The starting design is a 67-residue helical minibinder that sits against the N-terminal helical region of a bacterial acyltransferase, mainly through its helices 3 and 4.

Target sequence: MKWPYIKYRVLKAMNGTVAASRAMGCTVGDGCRILSKIVTTEPWLVKIGDRVTISANVTLVTHDGSGWLVSDERGRRFRYAPVTIGSDVFVGTGAIIMPGVRIGDRCVVGAGSVVTKSVPDGIVVAGNPARPISTWDDFTARVASWPAESDKIGADYRSRVDSIREQEYRPDMTSSA

Starting binder: VKLNKGMTDKEFLEALRSMPSMQALRQEVKDGKATEASTQAKLGLFRGQLENISDKQFDILIKWLKS

This is the structural model for those sequences.
């Protein structure tokens, strides 16, 4: 087991993923929740602002290894590029952020999205490839009606969840395209 | 005593308990004082040995530091 891997695992276990990521060379702001390994083979190319949530199973990519397939008298080809995320951003479970993508401030990346182009401030994106699907303003207006922390009742996690959980399933999907 | 893959779980734990810097790190964790810098410094003293342990032994180390 190599020293960088040991260092990361210990720091994650003792001080949390943010501390471990900073120690490996990532830039991570304050108030972040990092639920995926954001340490790439080039961690200094990963820059994340304040109040960012990176959900589980998110992949940040800082190089394109496909250049291995092409070489000539100059040698094989390389592509390295940063991944930059601003502040007040939520990155949904299973998203993939490609090399050279900049995500601005006040953005939401939908679960399972593949982000191949930079995301301007104040938009919600989803899909593969990711596309704008809403605005931050529409997102915050919609979420304002959700249950709040003060609405939770109960002594344990399950009771508190059940006190505010949705009672109905999402509507059936329609066959209209 | 050097940490290595060949140790039983009991031998591994006994070796950890015999290491002053590991005990100091464990105490810092319990006191809520363990920092990124202090953690790296104390573990770094045993870098070569730590590279020579199994994944199971690593999990034992983490569990012990938190206990």
């Amino acid at each position: 087991m190599k020293w960088p891997y040991i260092k990361y695992r210990v720091l994650k276990a003792m001080n949390g993923t943010v501390a471990a990521s900073r120690a490996m060379g990532c830039t991570v702001g304050d108030g972040c929740r990092i639920l995926s390994k954001i340490v790439t083979t080039e961690p200094w190319l990963v820059k994340i602002g304040d109040r960012v949530t990176i959900s589980a199973n998110v992949t940040l990519v800082t190089h394109d290894g496909s250049g291995w397939l092409v070489s000539d008298e100059r040698g094989r080809r390389f592509r390295y590029a940063p991944v930059t995320i601003g502040s007040d951003v939520f990155v949904g479970t299973g998203a993939i952020i490609m090399p050279g993508v900049r995500i601005g401030d006040r953005c939401v990346v939908g679960a399972g999205s593949v982000v191949t182009k930079s995301v301007p401030d104040g938009i919600v994106v989803a899909g593969n490839p990711a596309r704008p699907i809403s605005t931050w303003d529409d997102f915050t207006a919609r979420v304002a009606s959700w249950p709040a922390e003060s609405d939770k009742i109960g002594a344990d996690y399950r009771s508190r969840v059940d006190s505010i959980r949705e009672q109905e399933y999402r509507p059936d999907m329609t066959s209209s395209a | 005593v050097k940490l290595n893959k060949g140790m039983t779980d009991k031998e591994f734990l006994e070796a950890l308990r015999s290491m002053p810097s590991m005990q100091a790190l464990r105490q810092e964790v319990k006191d809520g004082k363990a920092t990124e810098a202090s953690t790296q410094a104390k573990l770094g003293l045993f870098r070569g040995q730590l590279e020579n342990i199994s994944d199971k032994q690593f999990d034992i180390l983490i569990k012990w530091l938190k206990s």

All structures and binding effects here are computed predictions, not measurements.

Binder helix 3 lies along the target's Trp3, Ile6, Lys7, Val10 and Leu11. Helix 4 covers the target's Arg9, Val10, Ala13 and Met14, and a binder loop hydrogen-bonds to target Asn15. Mutations are always in the binder.

## Trial 1: T39Y

Flag on T39Y: a large predicted affinity gain. Thr39, on binder helix 3, touches only target Leu11, whereas tyrosine spans Val10, Leu11 and Met14. The ring probably buries more of this hydrophobic patch. This variant becomes the current lead.

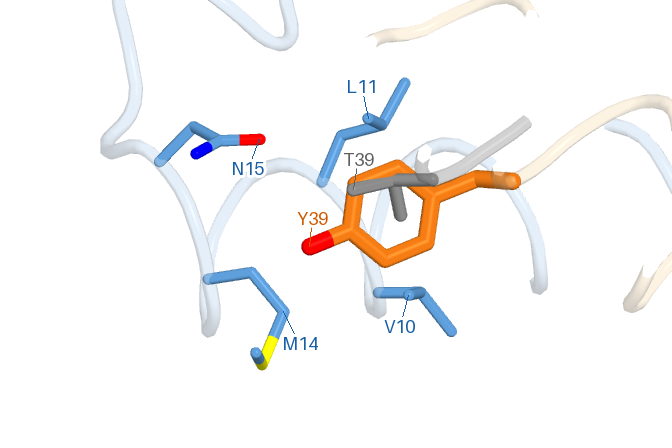
T39Y with the old side chain in gray, the new one in orange, and target Val10, Leu11, Met14 and Asn15 in blue. These views use one predicted model apiece and draw its polar contacts as dashes; some don't hold up in repeat predictions, and the text doesn't count them.

## Trial 2: F58L

F58L, when placed in the current lead, shifts predicted binding unfavorably. Phe58, on binder helix 4, rests against target Arg9 and Val10. Leucine keeps Arg9 but trades Val10 for Met1 and Ile6. The binder also sits differently, so the cause may extend beyond local packing. Phe58 stays.

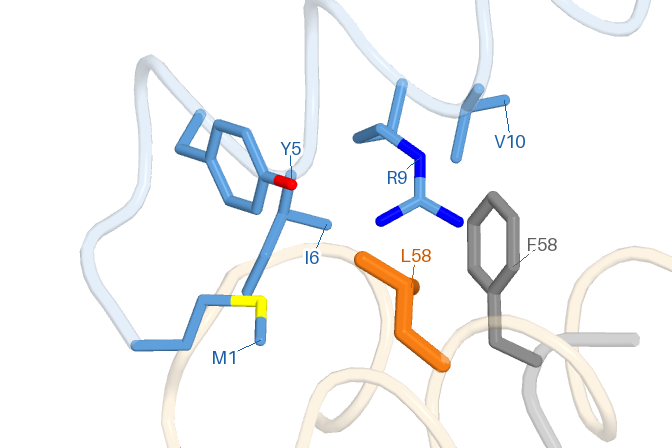
F58L with target Met1, Tyr5, Ile6, Arg9 and Val10.

## Trial 3: E36A

The short version for E36A: likely no change in predicted binding. Binder Glu36 forms a salt bridge with target Lys7 and contacts Ala23, while alanine only grazes Leu11 and Ala23. The bridge seems to add little, as is common for charge pairs competing with water. The current lead stands.

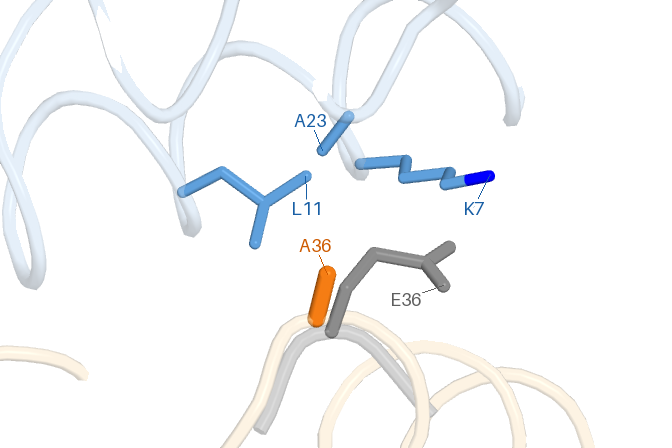
E36A with target Lys7, Leu11 and Ala23.

## Trial 4: L50F and E51Y

Provided L50F and E51Y are present, the binder's hold is expected to loosen sharply. Binder residue 50 contacts target Ile6 either way. Binder Glu51, however, hydrogen-bonds to the backbone of target Met1 and Trp3 and nestles into that N-terminus, while tyrosine merely brushes Lys2. Losing this attachment is a plausible cause, though neither mutation is isolated. Both are dropped.

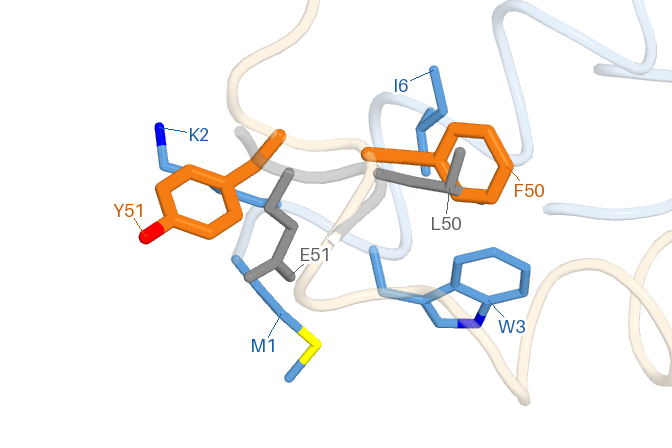
E51Y and L50F with target Met1, Lys2, Trp3 and Ile6.

## Trial 5: D55E

With D55E, this binder is predicted to grip the target about the same. Both acids form a salt bridge from helix 4 to target Arg9, so the extra methylene apparently matters little. Asp55 stays.

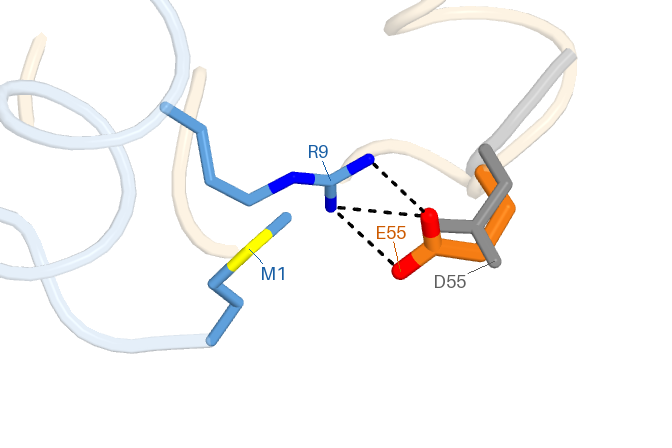
D55E with target Met1 and Arg9.

## Trial 6: Y39L, Q40N and A41K

With Y39L, Q40N and A41K, the modelled hold on the target loosens. Binder Leu39 still reaches target Val10, Leu11 and Met14, but the shorter Asn40 loses the hydrogen bond to target Lys7. Binder residue 41 makes no consistent contact in either form. Less buried surface or shorter reach could be responsible, and the set is dropped.

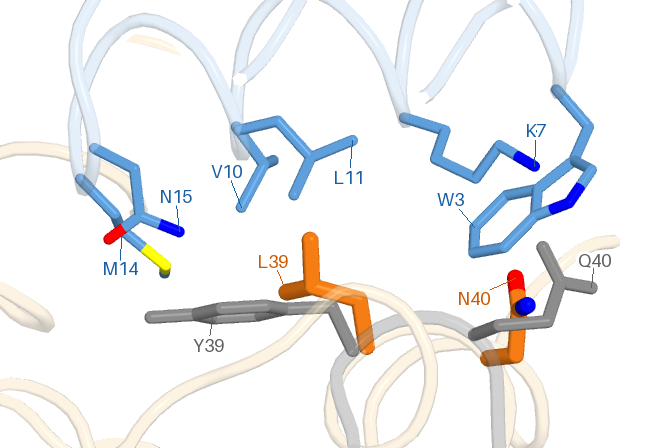
Y39L and Q40N with target Trp3, Lys7, Val10, Leu11 and Met14.

## Trial 7: V29H, E36L and Q40E

Flag on V29H, E36L and Q40E: a possible no-op for predicted affinity. Binder His29 keeps valine's contact with target Met14. Leu36 gives up the salt bridge to target Lys7 and leans on Leu11 and Ala23, while binder Glu40 takes over that bridge. The changes may offset one another, and none is kept.

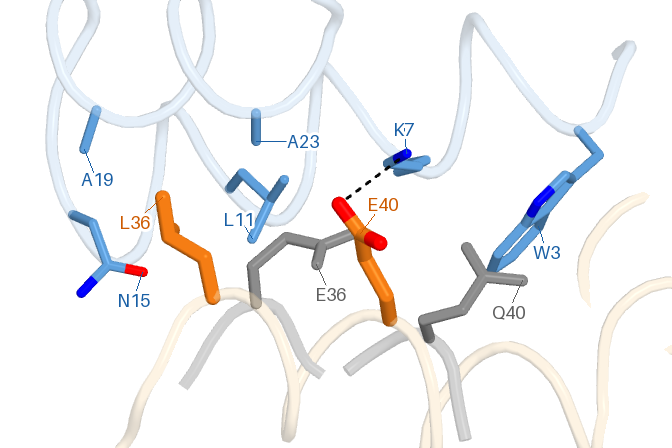
E36L and Q40E with target Trp3, Lys7, Leu11 and Ala23.

## Trial 8: E36V

E36V, when placed in the current lead, leaves computed binding about where it was. Valine exchanges the salt bridge to target Lys7 for nonpolar contact with Leu11 and still touches Ala23. This end of helix 3 again looks tolerant, and the current lead stands.

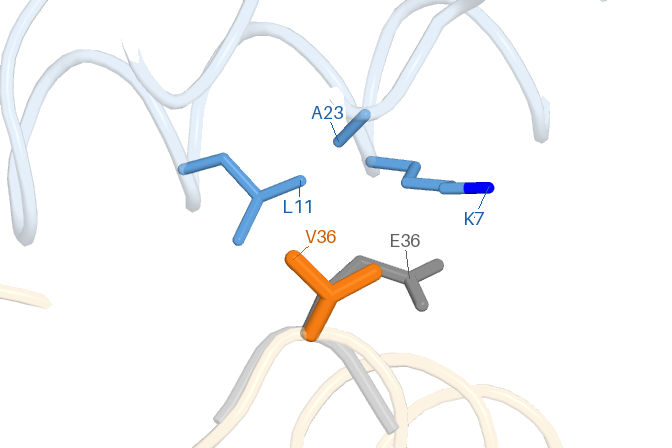
E36V with target Lys7, Leu11 and Ala23.

## Trial 9: E36D, R47E and L50F

The short version for E36D, R47E and L50F: worse predicted binding. Binder Asp36 has no stable contact, Glu47 stays against target Trp3, and Phe50 touches target Trp3 as well as Ile6. Since alanine and valine also forgo the Lys7 bridge, that loss is an unlikely explanation. Binder Tyr39 slipping off target Val10 may matter more. All three mutations are dropped.

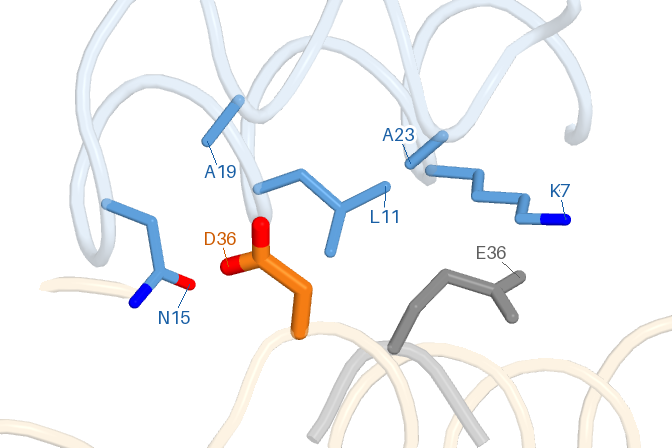
E36D with target Lys7, Leu11, Asn15, Ala19 and Ala23.

## Trial 10: L50Y, E51A and L65F

Provided L50Y, E51A and L65F are present, the binder's hold is predicted to loosen greatly. In the current lead, Leu50 and Glu51 engage the target's N-terminal residues, and Leu65 meets target Met14. The variant cannot be placed reliably on the target, so contacts cannot explain the result. It is set aside.

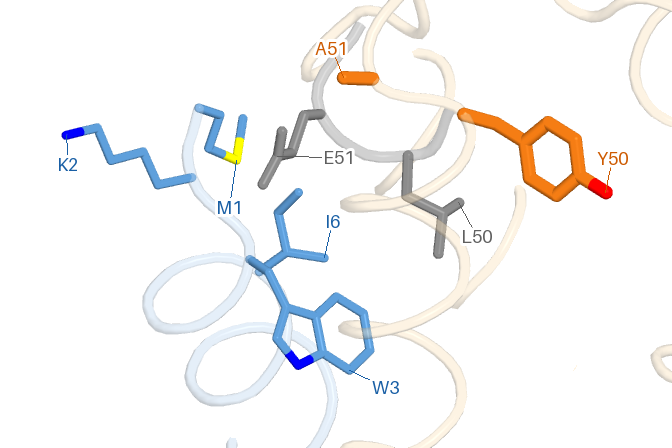
E51A and L50Y laid onto the earlier design's pose, with target Met1, Lys2, Trp3 and Ile6.

## Trial 11: L25F and F58L

With L25F and F58L, this binder is modelled to grip the target worse. Binder residue 25, on helix 2, makes no lasting contact before or after. Leu58 touches target Ile6 and Arg9 but lets go of Val10, and the binder shifts. The resemblance to trial 2 points toward F58L, and neither mutation is kept.

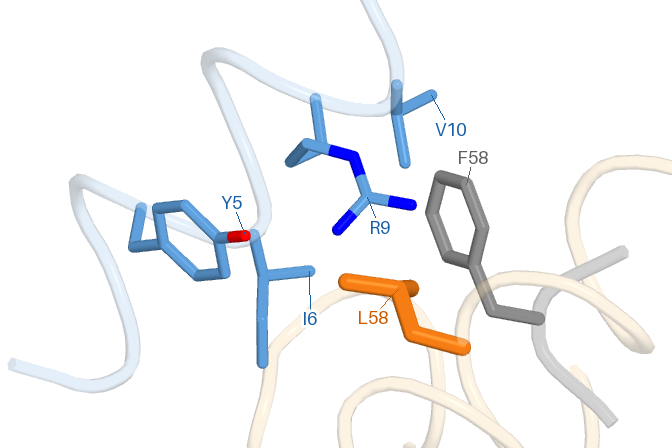
F58L with target Tyr5, Ile6, Arg9 and Val10.

## Trial 12: E36A, Y39T and F58L

With E36A, Y39T and F58L, the predicted hold on the target tightens. Binder Thr39 gives up target Val10 but keeps Leu11 and Met14 and hydrogen-bonds to Asn15. That asparagine also contacts binder Ala36 and bonds to the Ala34 backbone. Binder Leu58 fits among target Met1, Tyr5, Ile6 and Arg9.

Taken singly, E36A is neutral, F58L is unfavorable and Y39T undoes a large gain, so they appear to cooperate, perhaps by seating the binder against Asn15. This becomes the current lead.

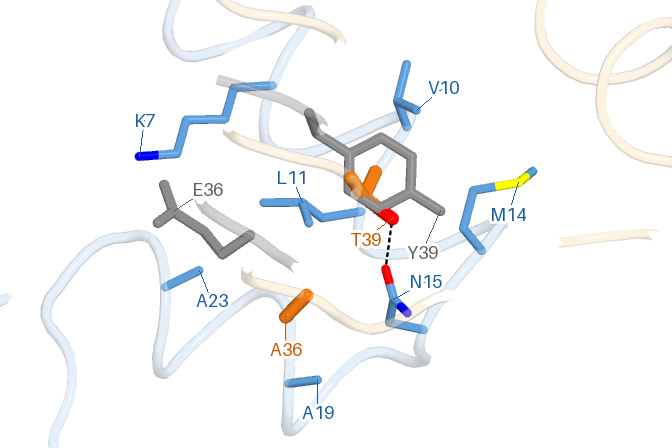
Y39T and E36A with target Lys7, Val10, Leu11, Met14 and Asn15.

## Trial 13: E51M

Flag on E51M: a possible no-op for computed affinity. Methionine loses glutamate's hydrogen bond to the backbone of target Trp3, yet still lies against that residue and keeps the backbone-to-backbone bond with Met1. The charge seems dispensable here. Glu51 stays.

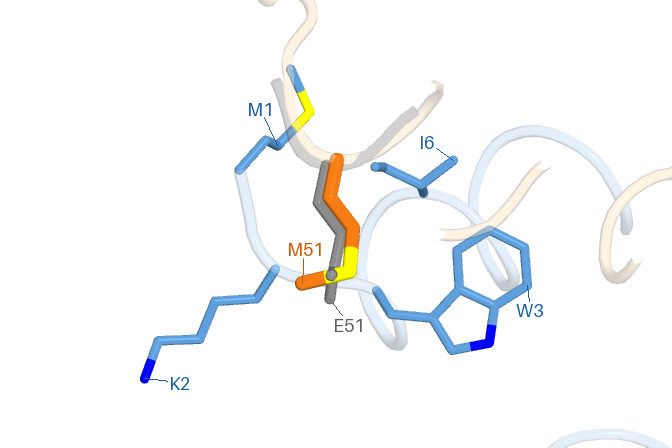
E51M with target Met1, Lys2, Trp3 and Ile6.

## Trial 14: L25F and K42F

L25F and K42F, when placed in the current lead, shift predicted binding favorably. Binder Phe25 reaches target Met14, which leucine does not, while residue 42 has no regular target contact either way. Binder Leu43 adds contacts with target Lys7 and Leu11, and the Thr35 backbone bonds to target Asn15. The rings may help settle helices 2 and 3, though their shares cannot be separated. Both join the current lead.

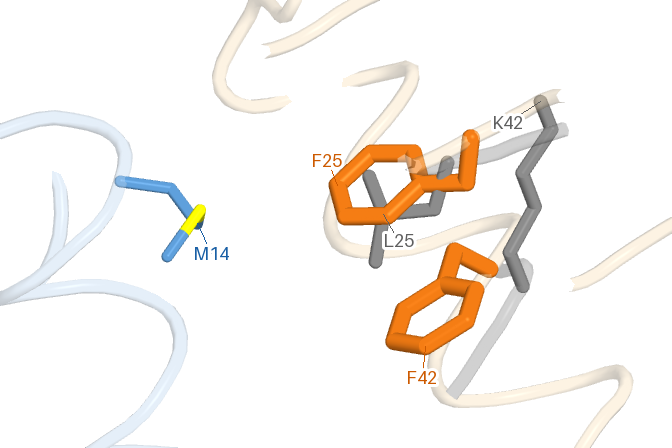
L25F and K42F with target Met14.

## Trial 15: L43W and I62L

The short version for L43W and I62L: much worse predicted binding. Binder Leu43 fits among target Trp3, Lys7, Val10 and Leu11, whereas tryptophan retains only Val10. Binder Leu62 keeps target Val10 and Ala13 but loses Arg9. The indole may be too bulky, although the reshaped residue 62 could contribute. Both are dropped.

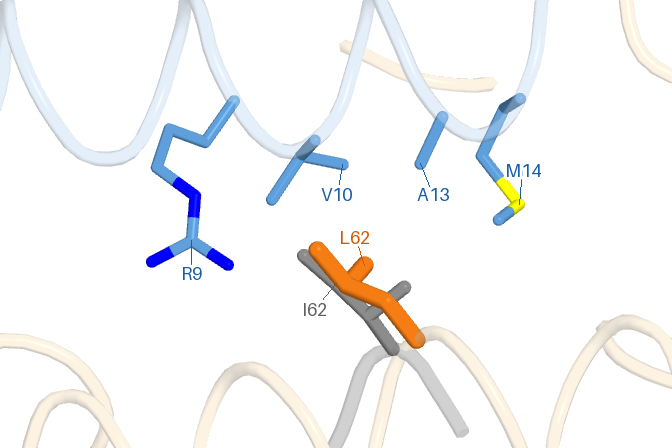
I62L with target Arg9, Val10, Ala13 and Met14.

## Trial 16: T39Y

Provided T39Y is present, the binder's hold is expected to loosen sharply. Tyrosine touches target Leu11, Met14 and Asn15, but the hydrogen bonds to Asn15 from binder residues 34, 35 and 39 vanish, and binder Phe25 leaves Met14. The ring that helps in trial 1 probably acts as a wedge in this arrangement. Thr39 stays.

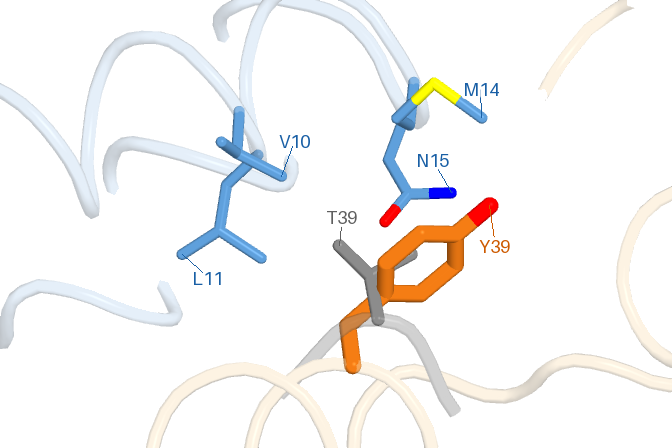
T39Y with target Val10, Leu11, Met14 and Asn15.

## Trial 17: F25G and A34T

With F25G and A34T, this binder is predicted to grip the target about the same. Binder Gly25 loses target Met14 and Thr34 loses the bond to target Asn15, while Thr39 picks up target Val10. The contacts do not fully explain this tolerance, but neither lost interaction looks essential. The current lead stands.

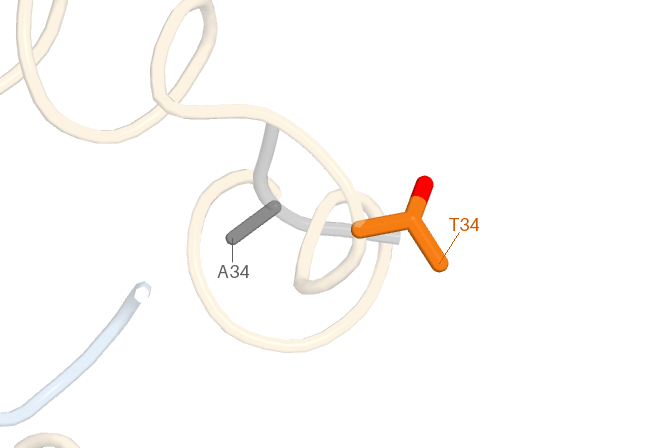
A34T with the old binder laid onto the new pose and no target residue near enough to draw.

## What this target wants

The best design is the trial 14 variant. It carries L25F, E36A, K42F and F58L relative to the start and is predicted to bind far better, with a confidently modelled interface.

Final binder: VKLNKGMTDKEFLEALRSMPSMQAFRQEVKDGKATAASTQAFLGLFRGQLENISDKQLDILIKWLKS

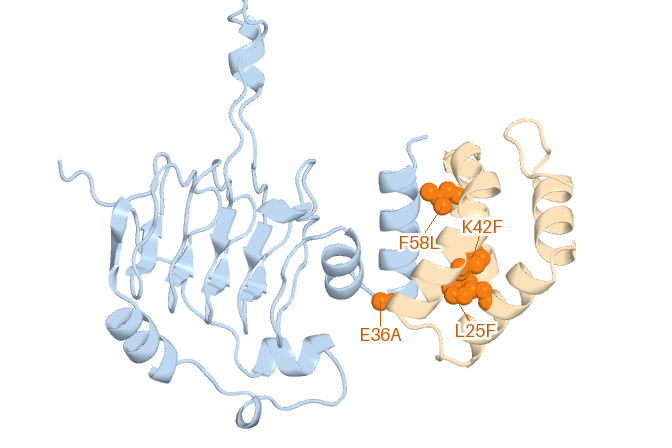
The final complex, with the target pale blue, the binder pale orange and side chains that differ from the start as orange spheres.

The predictions favor a closely fitted hydrophobic face. Binder Leu43 sits among target Trp3, Lys7, Val10 and Leu11, and binder Ile62 covers target Arg9, Val10 and Ala13. Binder Phe25, Val29 and Leu65 gather around target Met14, though Phe25 appears replaceable. Polar contacts frame this face: the binder's Thr39 and loop backbone bond to target Asn15, Asp59 pairs with target Arg9, and Lys66 bonds to the backbone of target Ala13.

Binder positions 39 and 58 are best chosen together. The predictions favor Phe58 alongside Tyr39, but prefer the smaller set of Ala36, Thr39 and Leu58. Salt bridges to target Lys7 seem optional, position 55 accepts either acid where tested, and position 51 accepts glutamate or methionine with its backbone bond intact.

The predictions disfavor tyrosine at 39 once the Asn15 hydrogen bonds of the final design are in place, L43W combined with I62L, and an aromatic at 50 combined with tyrosine or alanine at 51.